Engineer: The target is a DUF3995 domain-containing protein from Alphaproteobacteria, possibly just one domain of it, and the starting design is a 63-residue minibinder.

Target: MAAPAARYLSAMLAMSLTWEIAQLPLYTLWVEGTPGEIAFAVLHCTGGDATIAAAALAVAILLTRSWYWPIQGWRRVTMVATVMGLGYTVFSEWMNVDLRQSWTYTAAMPRLPPWGTGLAPFLQWLLLPPLAMLAVRPPARPFAR

Starting design: DKELDEAFIKFLETTADAIKKILKAKASGKYSPEEIQELTTKEMKKVLKEFAKLMKELAKDDN

Computed backbone of the complex, before any changes:
Amino acid sequence: MAAPAARYLSAMLAMSLTWEIAQLPLYTLWVEGTPGEIAFAVLHCTGGDATIAAAALAVAILLTRSWYWPIQGWRRVTMVATVMGLGYTVFSEWMNVDLRQSWTYTAAMPRLPPWGTGLAPFLQWLLLPPLAMLAVRPPARPFAR
Amino acid sequence: DKELDEAFIKFLETTADAIKKILKAKASGKYSPEEIQELTTKEMKKVLKEFAKLMKELAKDDN
């Protein structure tokens, strides 16, 4: 149990860190921030990403009653965790960009209707949970067929 | 699972193609921000269609 969760969250952490670094030019912080401010934002946001990934995994296991995940319920936990991560990022980007103004996109960041969600964080939560779940996908049932 | 694997591959291929098209369009310098936005919306419709198919396959868990 703990080892599969650690593998999933480690994959999410590593990919999220890479994603946070790669997406930097799409935010005004890259142009306006000091190197220290940029480094802090990357680490803080990556930590937040890992926290949400852990929470989404836990809630997905609970909602699907997949107590022996990933051997049990890997498919449904993958779906629920991914959808929850997407819902989180749509809400968080709207709240932080439009309401709190905690960060701003550059003109280079494509926006998605209806709330103007930045393409990069949306793609992050569309892609990374399914990819990370492959790291813990159980083998096909060797004797079921 | 063959159907699940096909849905995963199609989703990843469609998403990679969408990203490539958007990045090529931006790198060309030929397109206004509005035109890039239109392309993004068009490509993301394709991506979300495949994502929905993948989520549907994931929901078919045969406990």
């Amino acid at each position: 149990m703990a080892a599969p969760a650690a593998r999933y969250l480690s994959a999410m952490l590593a990919m999220s860190l890479t994603w946070e670094i790669a997406q930097l030019p799409l935010y005004t912080l890259w142009v306006e921030g000091t190197p220290g401010e940029i480094a802090f934002a990357v680490l803080h946001c990556t930590g937040g990403d890992a926290t949400i990934a852990a929470a989404a995994l836990a809630v997905a296991i609970l909602l699907t009653r997949s107590w022996y995940w990933p051997i049990q319920g890997w498919r449904r936990v993958t779906m629920v965790a991914t959808v929850m991560g997407l819902g989180y990022t749509v809400f968080s980007e709207w709240m932080n960009v439009d309401l709190r103004q905690s960060w701003t996109y550059t003109a280079a960041m494509p926006r998605l209707p209806p709330w103007g969600t930045g393409l990069a964080p949306f793609l992050q939560w569309l892609l990374l949970p399914p990819l990370a779940m492959l790291a813990v996908r159980p083998p096909a049932r060797p004797f079921a067929r | 699972d063959k159907e699940l694997d096909e849905a995963f591959i199609k989703f990843l291929e469609t998403t990679a193609d969408a990203i490539k098209k958007i990045l090529k369009a931006k790198a060309s310098g030929k397109y206004s921000p509005e035109e890039i936005q239109e392309l993004t919306t068009k490509e993301m419709k394709k991506v979300l269609k495949e994502f929905a198919k993948l989520m549907k396959e994931l929901a078919k868990d045969d406990n």

Where do they meet?

Analyst: On a largely helical, hydrophobic face of the target that includes Met79, Phe122, Leu123, Leu126 and Leu127. Two binder helices cover it, with Phe8, Phe11, Met44, Phe51 and Leu58 among the side chains packing there. Binder carboxylates pair with the target's Arg75 and Arg137, and the binder also reaches a target loop around Ala108 and Arg111. All structures and binding outcomes here are computed from models, not measured.

Engineer: How would binding shift if the binder took on T41D and K56L?

Analyst: It would probably strengthen, so this variant becomes the working design. Both replacements lie in the second helix. Asp41 grazes the target's Pro113, as threonine does, and also Arg111, while position 56 makes no lasting contact either way. Binder Met55 gains packing on target Thr82, and binder Lys26 loses its packing on Ala108. A negative charge near Arg111 may help, but neither replacement can be credited alone.

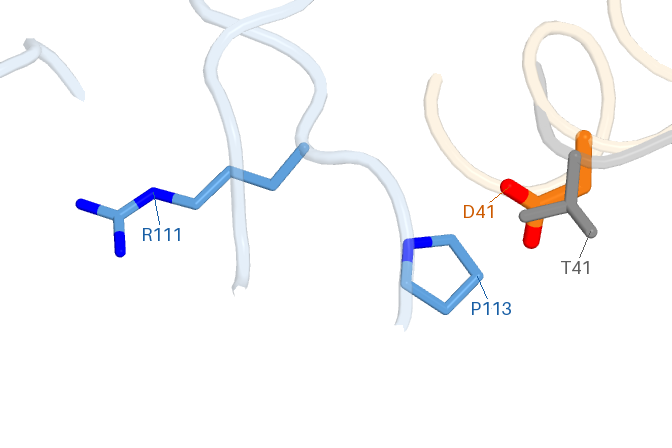
T41D beside target Arg111 and Pro113, with the old side chain gray, the new one orange and target residues blue. Only one of the repeated predictions is pictured each time, with dashes for its possible hydrogen bonds; a bond that most other predictions lack is treated as absent in the text.

Engineer: Quick check on F8M with D62P: gain, loss, or wash?

Analyst: A large predicted loss. Phe8, in the first helix, spans the target's Trp74, Pro130 and Leu134, whereas methionine reaches only Pro130. Position 62 in the tail rests against target Arg75 either way. Losing the broad ring is a plausible cause, though the proline could contribute.

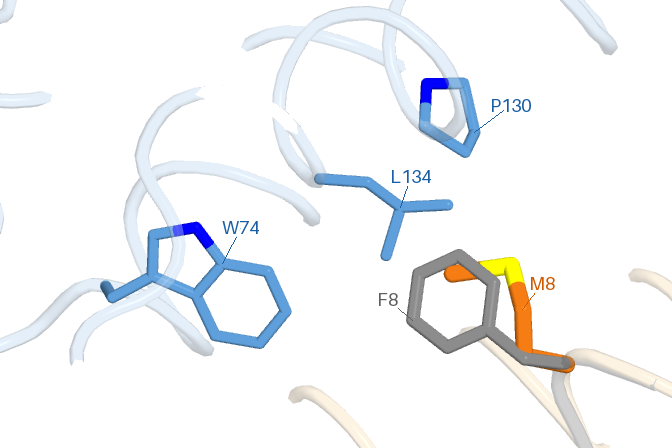
F8M with target Trp74, Pro130 and Leu134.

Engineer: Is binding preserved, improved, or reduced following Q37N?

Analyst: Sharply reduced, in the prediction. Asparagine keeps the hydrogen bond to the target's Arg111 backbone but gives up glutamine's packing on Pro110. Binder Asp41 settles against target Pro113, while distant Phe8 leaves Trp74. Holding that bond with a shorter amide may shift the whole binder.

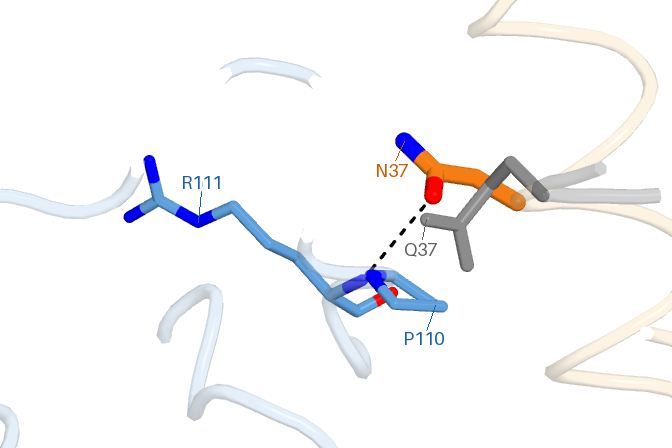
Q37N with target Pro110 and Arg111.

Engineer: Were the binder to carry L4T and E57D, how would it fare against the working design?

Analyst: Likely worse. Leu4 lies against the target's Trp74 and Arg75, and threonine trades that packing for a hydrogen bond to Arg75. Asp57 retains glutamate's salt bridge and backbone hydrogen bond to the same arginine. That points toward lost nonpolar contact at position 4, without isolating it.

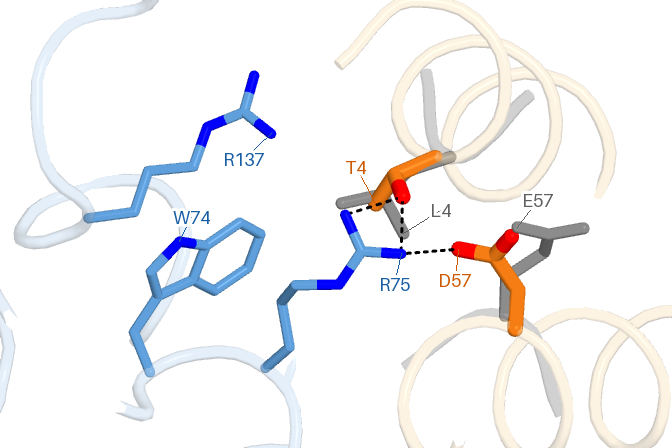
L4T and E57D with target Trp74, Arg75 and Arg137.

Engineer: What does K26M do to the strength of the complex?

Analyst: It is predicted to strengthen it, and Met26 joins Asp41 and Leu56 in the working design. Lysine, in the first helix, hydrogen-bonds to the backbone of target Ala108, while methionine packs against that residue. Nonpolar contact may be worth more here than a hydrogen bond that competes with water.

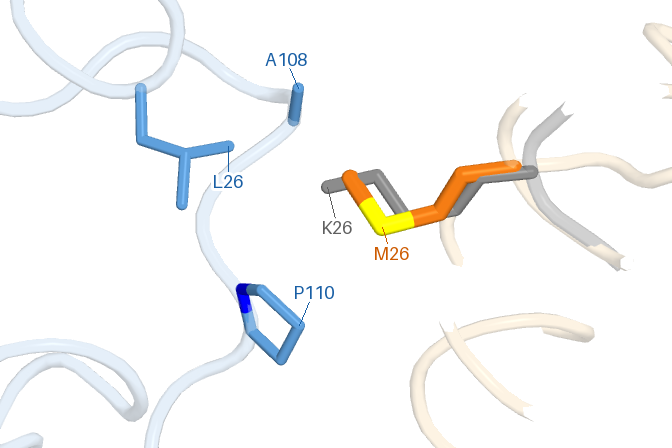
Binder K26M with the target's Leu26, Ala108 and Pro110.

Engineer: How would binding shift with L12Q and M55F?

Analyst: It would likely weaken greatly, and the model finds no reliable placement for the binder. In the working design, Leu12 contacts target Leu131, and Met55 fits against Met79 and Thr82. Glutamine brings polarity to one greasy contact and phenylalanine brings rigid bulk to the other, so either could be responsible.

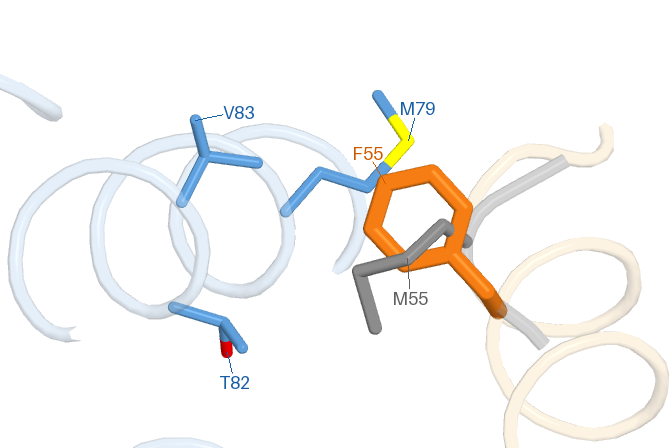
M55F with target Met79, Thr82 and Val83.

Engineer: D1H: gain, loss, or wash?

Analyst: A heavy loss, as modelled. Asp1, at the binder's tip, forms a salt bridge with target Arg75, and histidine holds no stable contact. Binder Ala59 picks up target Met79, but Met55 lets go of Thr82. The negative charge seems to matter even at this loose end of the chain.

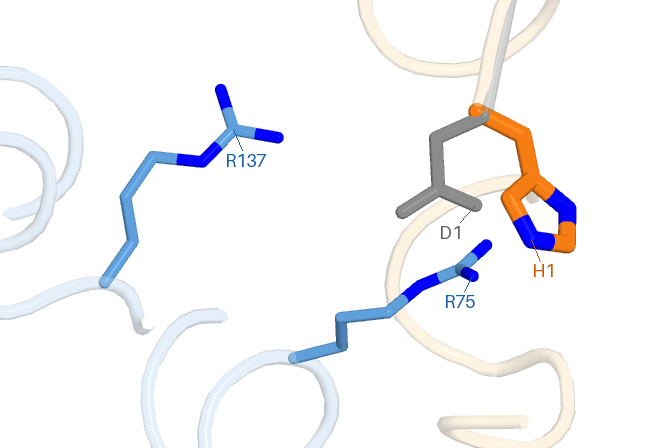
D1H with target Arg75 and Arg137.

Engineer: Does I36M preserve, improve, or reduce binding?

Analyst: It is expected to reduce it severely, leaving no trustworthy pose. Ile36, in the second helix, only brushes target Pro110, so the contacts don't explain a change this large.

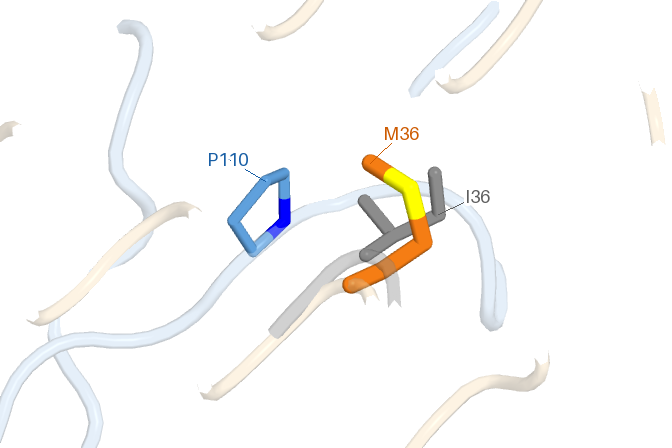
I36M with target Pro110.

Engineer: How would a variant with A59I and D62A fare?

Analyst: Likely far worse than the working design. Isoleucine turns alanine's faint contact with target Met79 into real packing, but Ala62 loses aspartate's contact with Arg75, and binder Met55 comes off Thr82. The added packing apparently cannot offset the other changes.

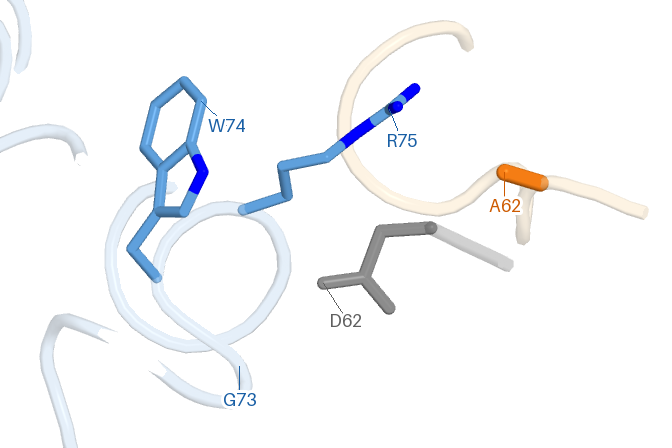
D62A with target Gly73, Trp74 and Arg75.

Engineer: What do I22K and D61K do to the complex?

Analyst: They are predicted to weaken it greatly, with no dependable binding arrangement. Ile22 lightly touches target Leu119, and Asp61 has no regular partner. One lysine might disrupt nonpolar packing along the first helix, and the other might repel the target's arginines, but their effects can't be separated.

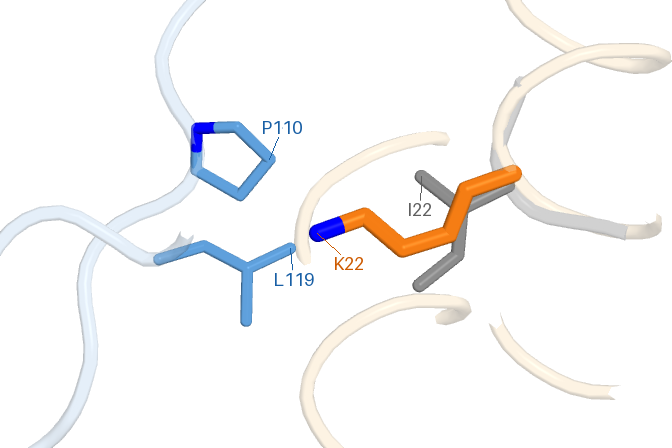
I22K with target Pro110 and Leu119, the variant overlaid on the earlier design's pose.

Engineer: How would binding shift if the binder took on L4H?

Analyst: It would likely weaken a great deal. Histidine still lies against target Arg75, as leucine does, but binder Glu57 loses its backbone hydrogen bond to that arginine, Asp62 loses its packing there, and Met55 leaves Thr82. Binder Ala59 gains contacts with target Arg76 and Met79, and Gln37 with Pro110. Both polar residues tried at position 4 appear in weaker variants, suggesting that leucine helps seat this end.

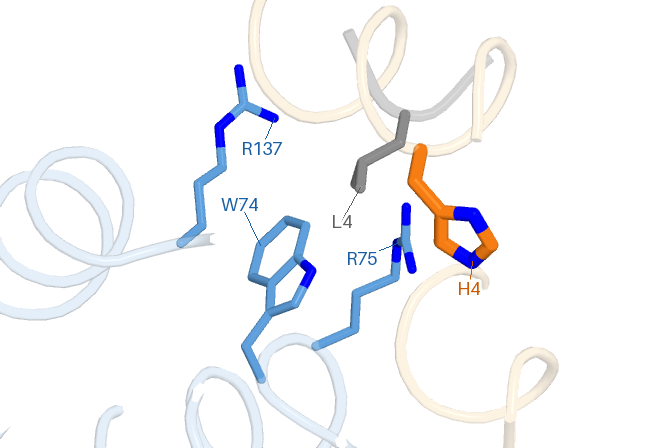
L4H with target Trp74, Arg75 and Arg137.

Engineer: Gain, loss, or wash for I36T with E57H?

Analyst: A large computed loss. Thr36 drops the light contact with target Pro110. His57 merely skims Arg75, giving up both the salt bridge and the backbone hydrogen bond. That is the clearer chemical cost, although I36M shows that position 36 is sensitive too.

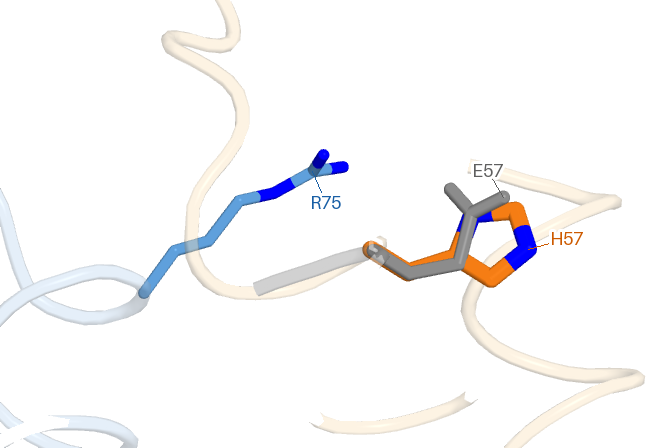
E57H with target Arg75.

Engineer: Is binding preserved, improved, or reduced following F8M and Q37D?

Analyst: Reduced, by the prediction. Met8 again keeps only target Pro130. Asp37 retains the hydrogen bond to the Arg111 backbone and adds packing on that residue, while binder Met26 and Ile36 gain contact with Pro110. The drop is milder than with Q37N or the earlier F8M pairing, perhaps because a carboxylate suits Arg111's surroundings, but the other residues differ too.

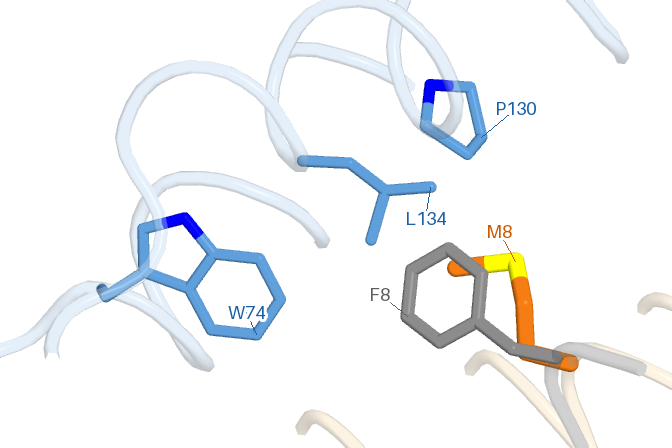
F8M with target Trp74, Pro130 and Leu134.

Engineer: Were the binder to carry D1V and D5N, how would it compare?

Analyst: Likely much worse than the working design. The two aspartates form salt bridges with target Arg75 and Arg137, respectively. Val1 hardly reaches either arginine, and Asn5 keeps only a hydrogen bond to Arg137. Together with D1H, this suggests that these arginines favor charged partners.

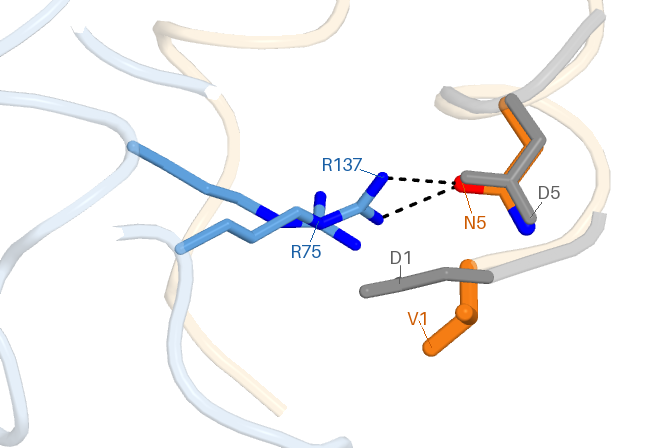
D1V and D5N with target Arg75 and Arg137.

Engineer: What do L48F and L58K do to the strength of the complex?

Analyst: They weaken it markedly in the model, and the binder's placement becomes uncertain. Both leucines belong to the second helix, with Leu48 against target Phe122 and Leu58 against Arg75, Thr78 and Met79. The ring could crowd the first spot, and lysine could put a positive charge beside Arg75 in the second.

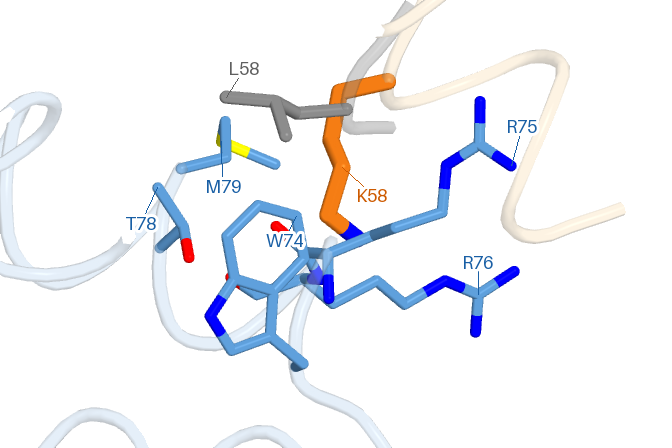
L58K with target Trp74, Arg75, Arg76, Thr78 and Met79, the variant overlaid on the earlier design's pose.

Engineer: How would binding shift with L54R?

Analyst: It would probably weaken drastically, with no credible pose. Leu54 has no persistent target contact, so lost contacts don't account for this. Arginine might disturb packing between the binder's helices or repel target Arg75.

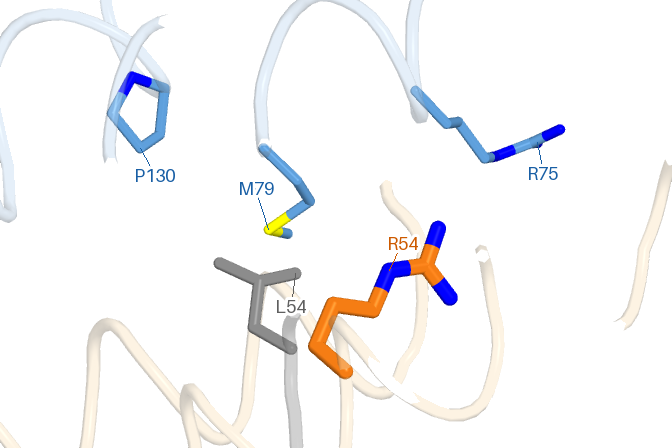
L54R with target Arg75, Met79 and Pro130.

Engineer: And F11M: gain, loss, or wash?

Analyst: A predicted wash, so the working design keeps Phe11. Its ring contacts target Leu126 and Leu127, whereas methionine contacts Leu127 and Pro130, and binder Val47 takes over Leu126. The patch stays covered, which may explain the tolerance.

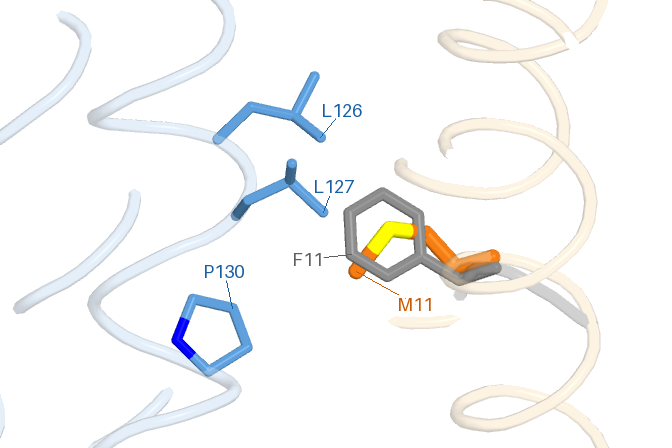
F11M with target Leu126, Leu127 and Pro130.

Engineer: Which design comes out best overall?

Analyst: The one carrying T41D, K56L and K26M. It is predicted to bind far better than the start, and its interface is modelled with confidence.

Final design: DKELDEAFIKFLETTADAIKKILKAMASGKYSPEEIQELTDKEMKKVLKEFAKLMLELAKDDN

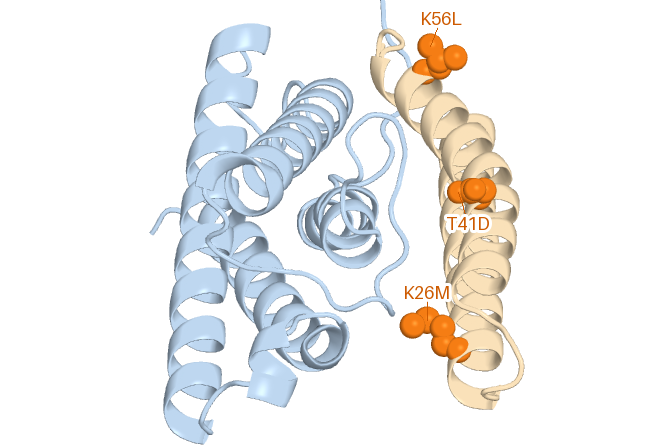
The final complex, with the target pale blue, the binder pale orange and side chains that differ from the start as orange spheres.

Engineer: So what does this target want from a binder?

Analyst: The predictions favor a hydrophobic face with acidic residues at its edge. Binder Phe8, Leu12, Met44, Leu48, Phe51, Met55 and Leu58 carry much of the packing, though Met44 and Phe51 go unvaried and the others change only in pairs. Position 8 appears to prefer its ring, while position 11 accepts phenylalanine or methionine. Asp1 and Glu57 pair with target Arg75, with Leu4 packed against it, and Asp5 pairs with Arg137. At the target loop, the models favor methionine over lysine at binder position 26, glutamine over asparagine at 37, and isoleucine at 36.

They argue against removing those carboxylates, adding positive charge near Arg75, or putting polar groups or extra bulk into the hydrophobic contacts. Even binder residues with little or no target contact, such as Ile36 and Leu54, can be costly to replace.